A glutamate stands out from one helix of this target, with hydrophobic side chains on either side and a histidine one turn away. The target is a RelE/ParE family protein, the toxin of a toxin-antitoxin system from an unclassified Rhizobium, and the binder is a 121-residue nanobody. All structures here are predictions, and every verdict on binding is computed from them rather than measured.

Target sequence: MKLAVKPAARDDMLLQLSYLAERGGEELGLRFLHAAEQSFVRLLEYPNSGTPTTFGNSKLAGIRSWPVPGFEDIRAYYTVENGSVTILRVLHGRRNVVGILGGN

Starting nanobody: QVQLVESGGRLVQTGGSLRLSCAASGDSISKYDMGWFRQAPGKEREFVAAIFAKLGITYYADSVAGRFTISRDNAKNTVALQMNSLKPEDTAIYYCAAIGRKYRGSEYSYWGQGTQVTVSS

This is the structural model for those sequences.
């Protein structure tokens, strides 16, 4: 199993790090990065562990989500195809996830 | 527990290059996600770069992407930051940081004391 992290997901992680560091200090931001890596390691071992996440939209078929441990309001959205786990986005649960992932 | 000591900071000219090193002792860095942060006078500490322990994924702040490269050497127990195309805006104290698995039942972040980088015009 190979991991791919899309540029948008990398940007999402940097935004979350900055937000958390501003609110709770640099150590909180570092713990978020660590927890996100642990999520990705688990998904490489158990790719189908995430919750299917279509929101009733067929364009989102095949997308799964997984919460970041210790930061359960933040979820990684990913697909599993061709022997790769691809992290599409890392989003807070209050975001317009359907609009964001749908790319309309 | 891990202790971190940064080295390699010095005065360099704009456009120059510099390699910072972070030597770890007391534990193996293979267990830790490693990062570099920096703090310029009068500014808040900001993220520079990170390298994940297990997956080797690297992340860079937009301000340094394409110019800086983070790397780790688990055998030497070191993390490096190669800094190319340096600008006056890169002037700061650079800090090495580690975050990892629990030690004695607790999860910890560890920080070095910093090394000064000064980029002159």
């Amino acid at each position: 199993m190979k991991l791919a992290v899309k540029p948008a997901a990398r940007d999402d992680m940097l935004l979350q790090l900055s937000y958390l560091a501003e609110r709770g200090g640099e150590e909180l931001g570092l713990r978020f990065l660590h927890a996100a890596e642990q999520s990705f390691v688990r998904l490489l071992e158990y790719p189908n562990s995430g919750t299917p996440t279509t929101f009733g939209n067929s364009k989102l078929a095949g997308i799964r989500s997984w919460p970041v441990p210790g930061f359960e309001d933040i979820r990684a959205y990913y697909t599993v195809e061709n022997g790769s786990v691809t992290i599409l986005r890392v989003l807070h649960g209050r975001r317009n996830v359907v609009g964001i992932l749908g790319g309309n | 527990q891990v202790q971190l000591v940064e080295s390699g900071g010095r005065l360099v000219q704009t456009g120059g290059s510099l390699r910072l090193s972070c030597a770890a002792s007391g534990d193996s860095i293979s267990k830790y996600d490693m990062g570099w942060f920096r703090q310029a006078p009068g500014k808040e500490r900001e993220f520079v770069a990170a390298i994940f322990a297990k997956l080797g994924i690297t992340y860079y702040a937009d301000s340094v992407a394409g110019r800086f490269t983070i790397s780790r050497d688990n055998a030497k127990n070191t993390v490096a930051l190669q800094m190319n195309s340096l600008k006056p805006e890169d002037t700061a104290i650079y800090y090495c940081a580690a975050i990892g698995r629990k030690y004695r039942g607790s999860e910890y972040s560890y920080w070095g004391q910093g090394t000064q980088v000064t980029v002159s015009s």

Numbering runs sequentially along each chain, without an antibody scheme. At the start, the nanobody's CDR2 backbone hydrogen bonds to that glutamate, Glu37. CDR1 and CDR3 meet the target's His34, while framework residues cover its Leu14, Leu17, Glu26 and Leu30. Each candidate adds nanobody mutations to the template, meaning the best design so far, and is judged against it.

The first candidate, D33T+E107Y, is predicted to be advantageous and becomes the template. In CDR1, Thr33 keeps the aspartate's hydrogen bond to the target's His34, adds packing, and removes a negative charge from beside Glu37. In CDR3, Tyr107 trades the glutamate's hydrogen bond to His34 for packing against that residue and the target's Arg31. Either mutation could account for the gain.

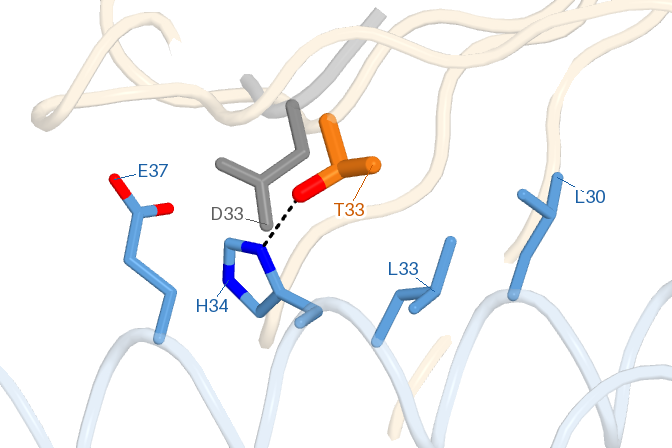
D33T beside the target's Leu30, Leu33, His34 and Glu37, with the old side chain gray, the new one orange and target residues blue. Each close-up shows one of several predicted models, with close polar atoms joined by dashes; the text follows the consensus of the predictions, so the two can differ.

I99V, in CDR3, is predicted to be advantageous too, and is carried forward. Isoleucine lies against the target's Leu30 and Arg31; valine holds both and also touches His34. Being a carbon shorter may let it settle more snugly against the helix.

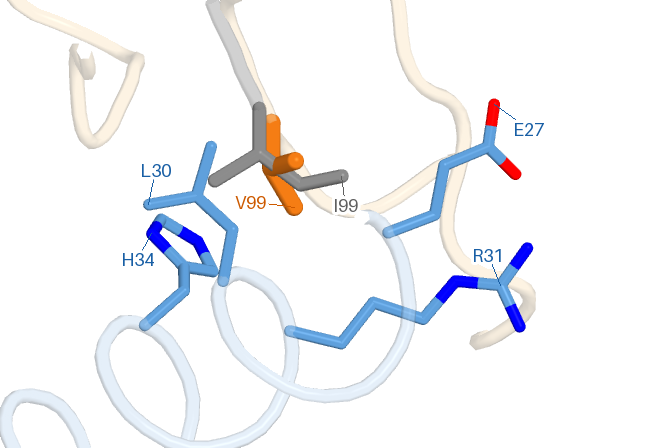
I99V with the target's Glu27, Leu30, Arg31 and His34.

For T33D+G105D, the predicted damage is severe. Aspartate at 33 still bonds to the target's His34, but loses threonine's packing on Leu30 and puts a negative charge back near Glu37. CDR3's Asp105 only grazes the target's Arg31, where glycine has no steady contact. Repulsion at 33 is a plausible cause, though the pair does not isolate it.

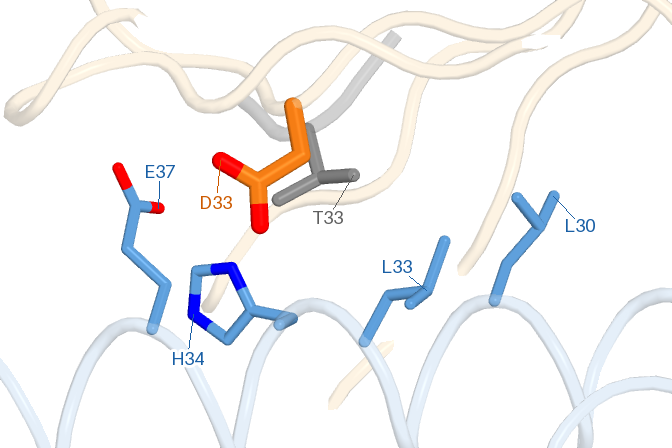
T33D with the target's Leu30, Leu33, His34 and Glu37.

K31E+F52Y+L55N+Y107F is predicted to be highly damaging, and no reliable pose emerges. In the template, CDR1's Lys31 only brushes the target, but CDR2's Phe52 and Leu55 cover the patch around its Phe40, and Tyr107 hydrogen bonds to its Gln38. The mutations make the CDR2 side chains more polar and remove the hydroxyl at 107, but their effects cannot be separated.

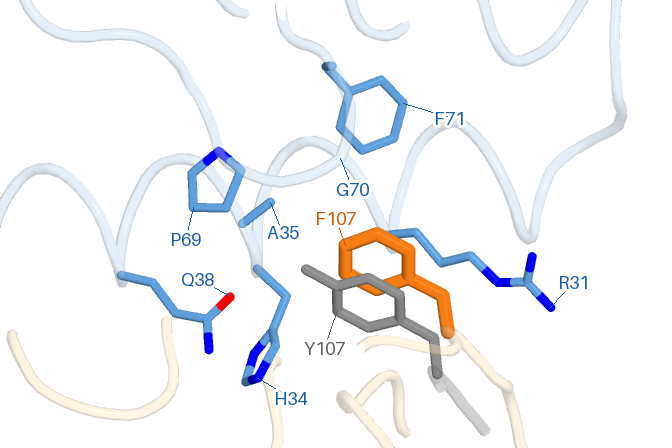
Y107F laid onto the template's pose, near the target's Arg31, His34, Gln38 and Pro69.

S109G is predicted to be tolerated, with no real change, so the template stays. This CDR3 serine packs against the target's Glu27 and hydrogen bonds to it, while glycine makes a bond through its backbone. The framework's Arg45 loses a salt bridge to the target's Glu26, apparently at little cost.

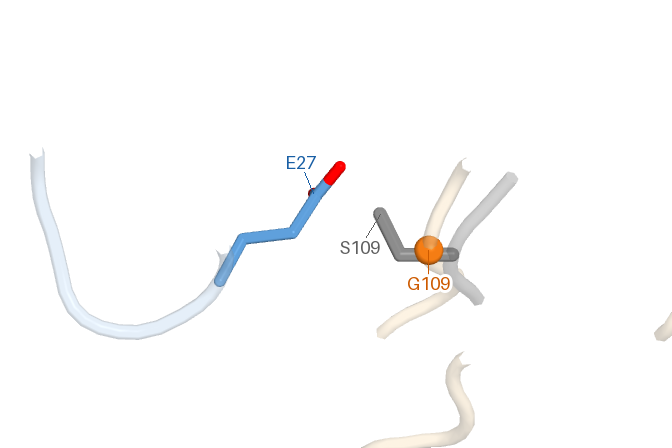
S109G beside the target's Glu27.

Heavy damage is predicted for T33R+A53L, which leaves no dependable pose to inspect. Both mutations enlarge small residues close to the target helix: Thr33 sits on its Leu30 and His34, and CDR2's Ala53 offers its backbone to Glu37. Arginine might seem a natural partner for that glutamate, but it may simply not fit. Leucine's share is unknown.

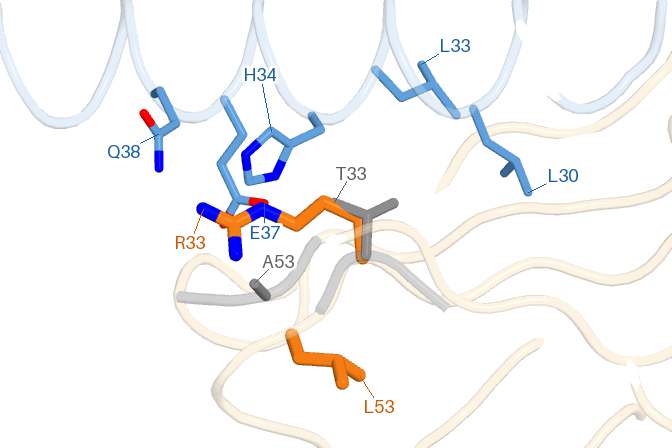
T33R+A53L with the target's Leu30, Leu33, His34, Glu37 and Gln38.

G35F, in CDR1, is predicted to be very damaging on its own. Glycine scarcely reaches the target's Leu30, whereas phenylalanine packs against Leu30 and Leu33, and the nanobody's Ser109 loses its packing on Glu27. The new hydrophobic contacts look attractive, but the ring probably wedges apart surfaces that need to lie close.

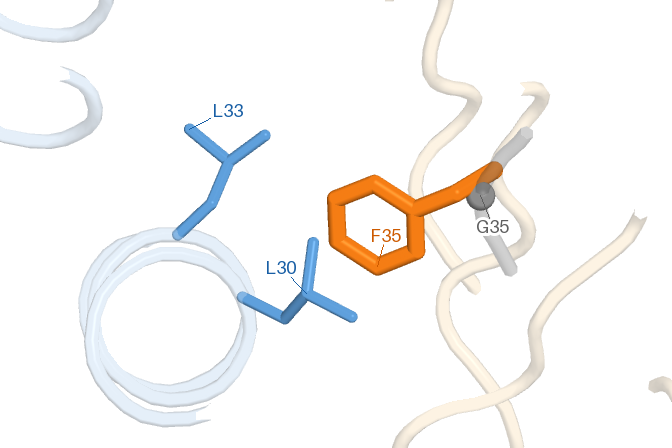
G35F with the target's Leu30 and Leu33.

A53N+R101V is predicted to be damaging, though less drastically. Asn53 keeps alanine's backbone bond to the target's Glu37 and adds nothing. In CDR3, Val101 skims the target's His34 and Gln38 as arginine does, losing only a faint touch on Pro69. The contacts do not explain the decline.

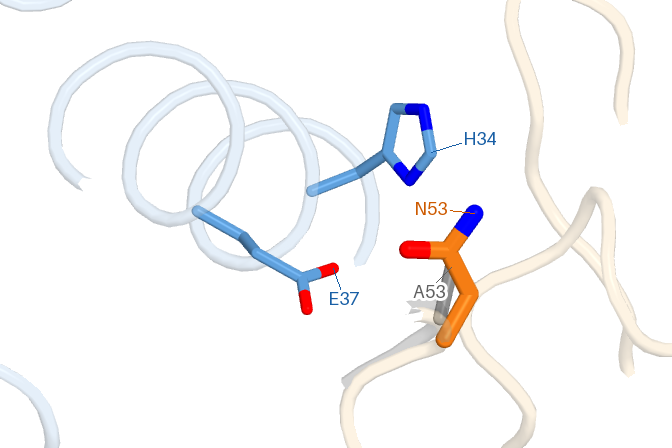
A53N with the target's His34 and Glu37.

With L55H, the prediction is again severe damage. Leucine packs against the target's Glu37, Phe40 and Val41. Histidine preserves the backbone bond to Glu37 but gives up that packing and contacts the target's Leu3 instead. A flat, polar ring seems a poor substitute for a branched hydrocarbon on this greasy patch.

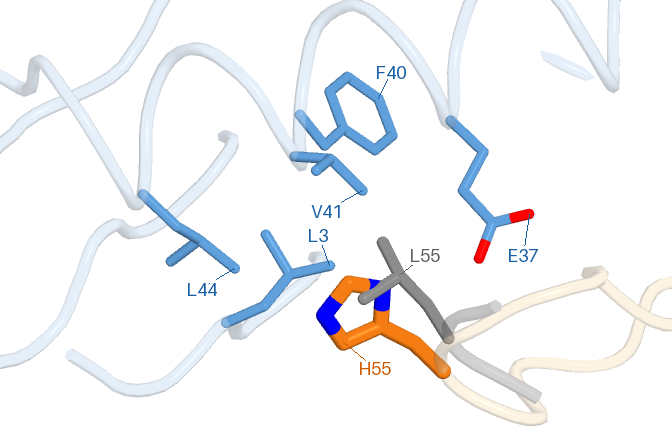
L55H with the target's Leu3, Glu37, Phe40, Val41 and Leu44.

F52G is predicted to be advantageous and joins the template. Phenylalanine covers the target's Leu33, Glu37 and Phe40, while glycine hardly touches anything. Its neighbors make up the difference: the nanobody's Gly56 and Ile57 gain backbone bonds to Glu37, and Ile57 now packs on Phe40. Removing the ring seems to let CDR2 close around the glutamate, outweighing a lost bond from Tyr107 to the target's Gln38.

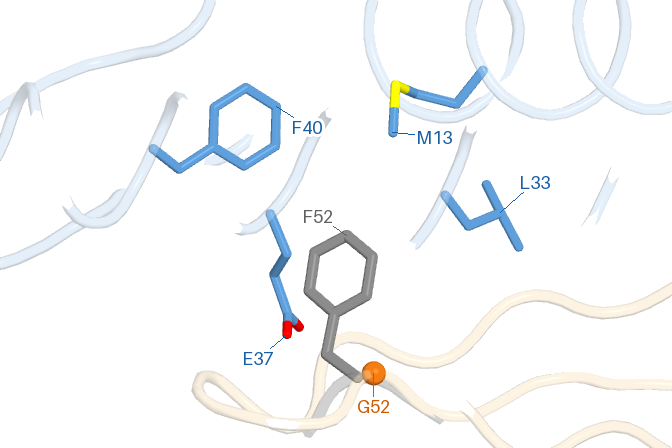
F52G with the target's Met13, Leu33, Glu37 and Phe40.

I57R, in CDR2, is predicted to be strongly damaging. Arginine abandons isoleucine's contacts with the target's Phe40 and Glu37 and lies against Val5, forming no salt bridge. The nanobody's Ala53, Lys54 and Leu55 also lose their backbone bonds to Glu37, and a new bond from its Tyr59 does not compensate. The long, charged side chain appears to dislodge the loop.

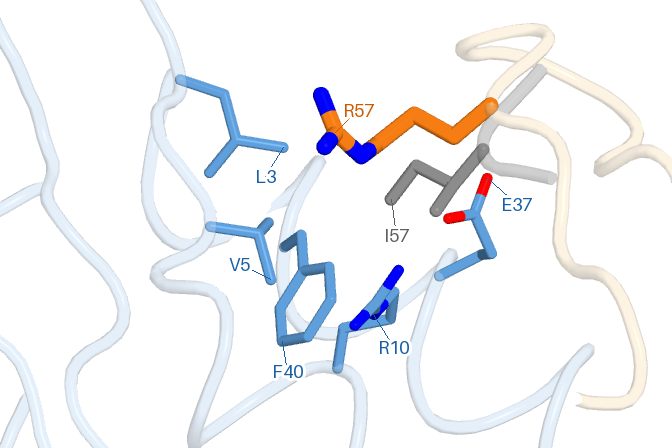
I57R with the target's Leu3, Val5, Arg10, Glu37 and Phe40.

Y107W is predicted to be tolerated, without benefit, and is not kept. Tryptophan rests on the target's Arg31 and His34 just as tyrosine does, so this spot appears to have room for a larger ring but nothing more to offer it.

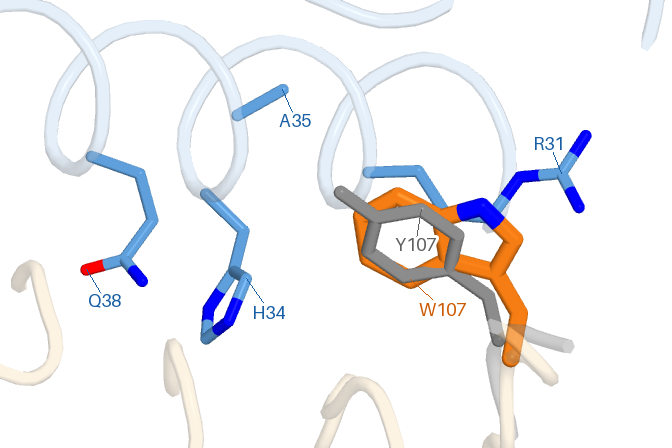
Y107W with the target's Arg31, His34, Ala35 and Gln38.

G52E also comes out as tolerated in the prediction, leaving the template unchanged. The new glutamate packs against the target's Glu37 despite their like charges, and the nanobody's Gly56 and Ile57 lose their backbone bonds to it. The contacts do not explain why this costs so little, but position 52 evidently need not be glycine.

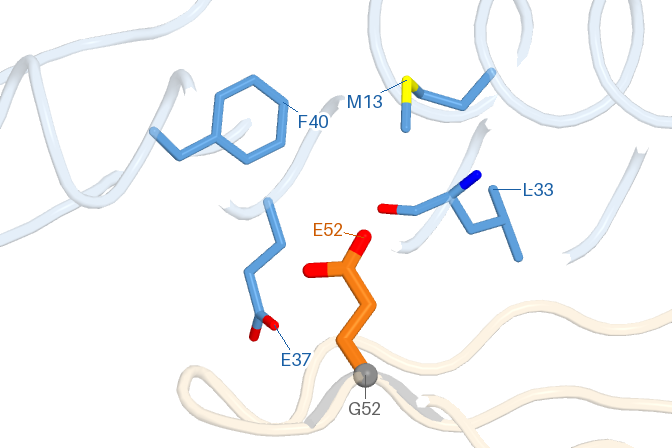
G52E with the target's Met13, Leu33, Glu37 and Phe40.

A53Y+Y59L+R101E+G105D is predicted to be advantageous, and all four mutations enter the template. Tyr53 keeps the backbone bond to the target's Glu37 and adds packing on His34, Glu37 and Gln38. In CDR2, Leu59 gives up tyrosine's contact with the target's Arg10 and reaches Leu17, retaining Met13, Leu14 and Leu33, an all-hydrophobic setting that suits leucine. Glu101 turns a glancing contact with the target's Gln38 into a hydrogen bond, while Asp105 stays peripheral. No single mutation can take the credit, but Asp105's presence here points toward Asp33 as the earlier problem in T33D+G105D.

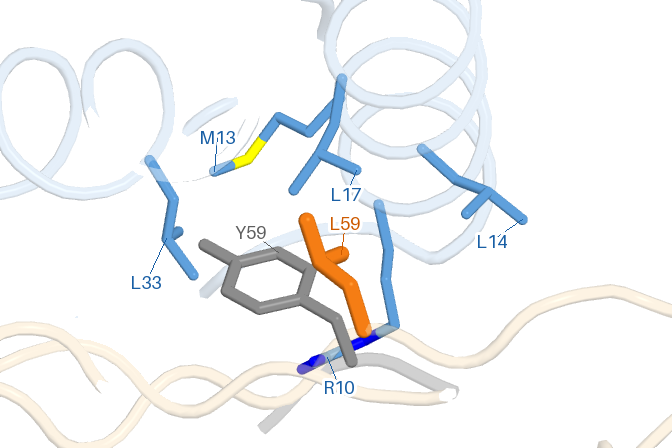
Y59L with the target's Arg10, Met13, Leu14, Leu17 and Leu33.

A large loss makes T33Y+V99F highly damaging in the prediction. Both rings extend their predecessors' packing, Tyr33 to the target's Glu37 and Phe99 to His34. However, threonine's hydrogen bond to His34 disappears, the nanobody's Tyr53 stops packing on Glu37 and Gln38, and its Lys54 loses the backbone bond to Glu37. Crowding probably shifts CDR2, though either ring could be responsible.

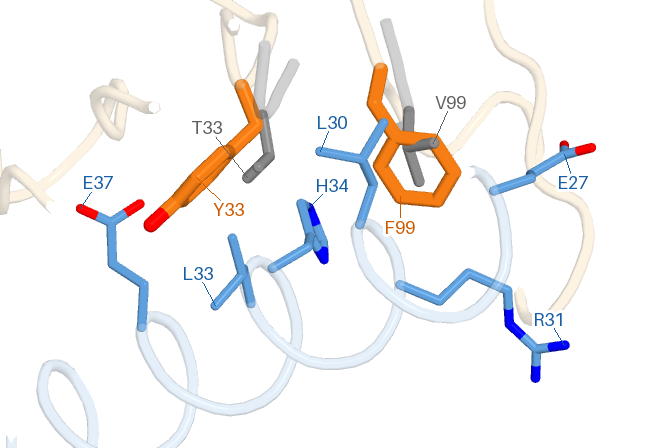
T33Y+V99F with the target's Glu27, Leu30, Arg31, Leu33, His34 and Glu37.

Y53A+Y107T is predicted to be tolerated, about level with the template, which is retained. Ala53 keeps only the backbone bond to the target's Glu37, and Thr107 loses tyrosine's hold on Arg31, His34 and Gln38. New contacts, from the nanobody's Lys54 to Gln38 and its Glu101 to His34, may compensate. Neither tyrosine looks essential in this setting.

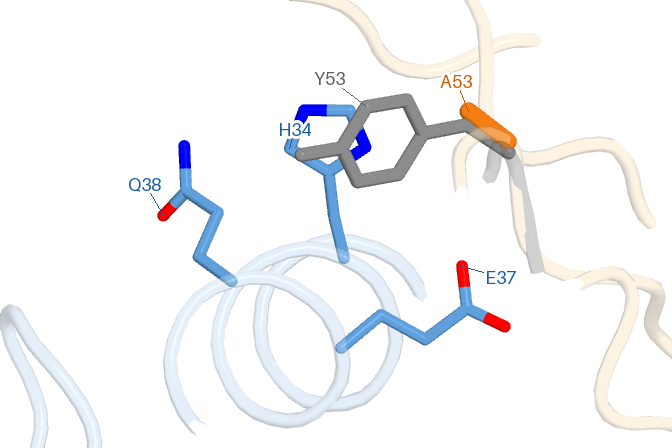
Y53A with the target's His34, Glu37 and Gln38.

Y32I+G52K+I57V+L59I is predicted to be severely damaging, with no trustworthy pose. In the template, CDR1's Tyr32 and CDR2's Gly52 only brush the target, while Ile57 and Leu59 pack around its Leu33. A long lysine at 52, altered branching at 59 or the lost ring at 32 could each disturb the loops, and the shorter valine cannot be judged from this combination.

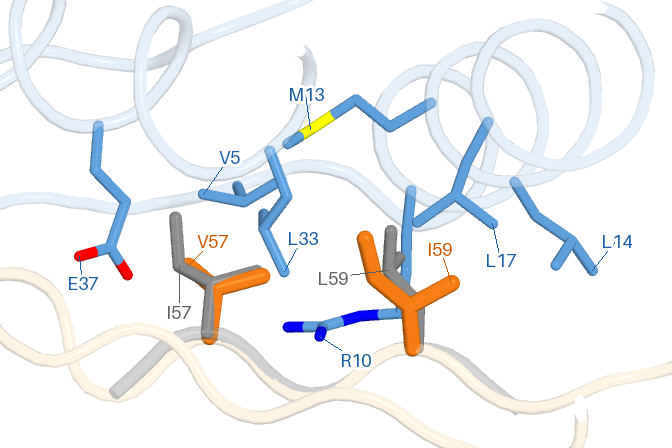
I57V and L59I laid onto the template's pose, near the target's Met13, Leu14, Leu17, Leu33 and Glu37.

For I57V+T58Y, the prediction is a tolerated, neutral change, and it is not adopted. Valine reproduces isoleucine's packing on the target's Leu33, Glu37 and Phe40, along with its backbone bond, so it probably did not cause the previous collapse by itself. CDR2's Tyr58 retains threonine's backbone bond to the target's Arg10 and adds packing there, to no net benefit.

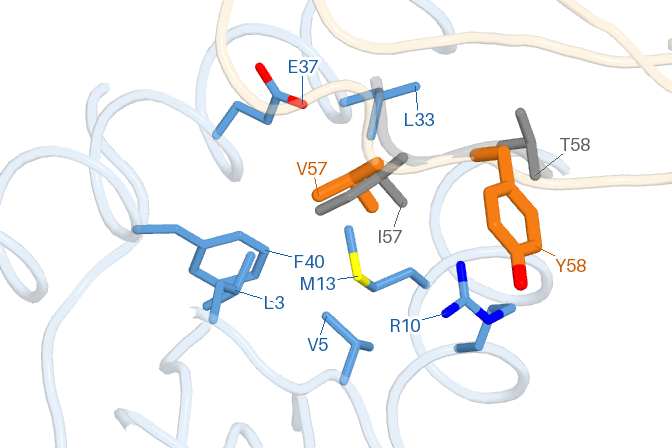
I57V+T58Y with the target's Arg10, Met13, Leu33, Glu37 and Phe40.

The best design overall carries D33T+F52G+A53Y+Y59L+I99V+R101E+G105D+E107Y. Its predicted binding is far better than that of the starting nanobody, and its modelled interface is confident.

Final nanobody: QVQLVESGGRLVQTGGSLRLSCAASGDSISKYTMGWFRQAPGKEREFVAAIGYKLGITLYADSVAGRFTISRDNAKNTVALQMNSLKPEDTAIYYCAAVGEKYRDSYYSYWGQGTQVTVSS

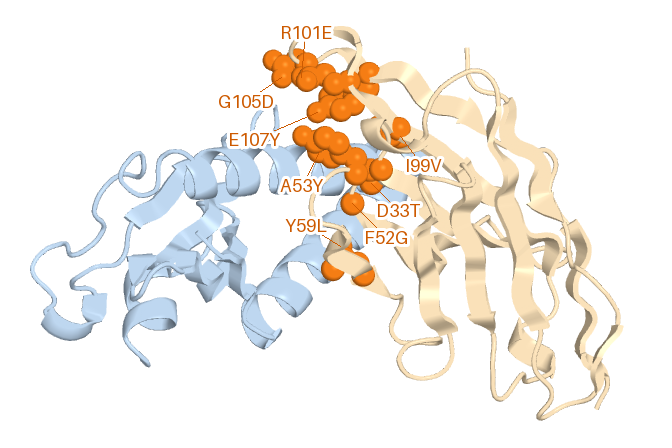
The final complex, with the target pale blue, the nanobody pale orange and side chains that differ from the start shown as orange spheres.

For this target, the predictions favor a binder that cradles Glu37 with its backbone, here CDR2 positions 53 to 57, and covers the surrounding hydrophobic surface with aliphatic side chains. That means leucine at binder position 55 for the target's Phe40 and Val41, isoleucine or valine at 57 for Leu33 and Phe40, and, with less direct evidence, leucine at 59 for Met13, Leu14 and Leu17. Glycine at 52 is favored over phenylalanine, though glutamate does about as well.

Along the target's Leu30 and His34, the predictions favor compact binder residues: a neutral, hydrogen-bonding threonine at 33, glycine at 35 and valine at 99. The framework's Phe37, Arg45, Phe47 and Trp111 complete the interface, although they go untested, and positions 58, 107 and 109 allow some variety. The things to avoid are histidine at 55, arginine at 57, an aromatic ring at 35 and, judging from paired mutations, charge or bulk at 33 and a ring at 99. Extra contacts are a poor trade when they appear to push the binder's loops out of place.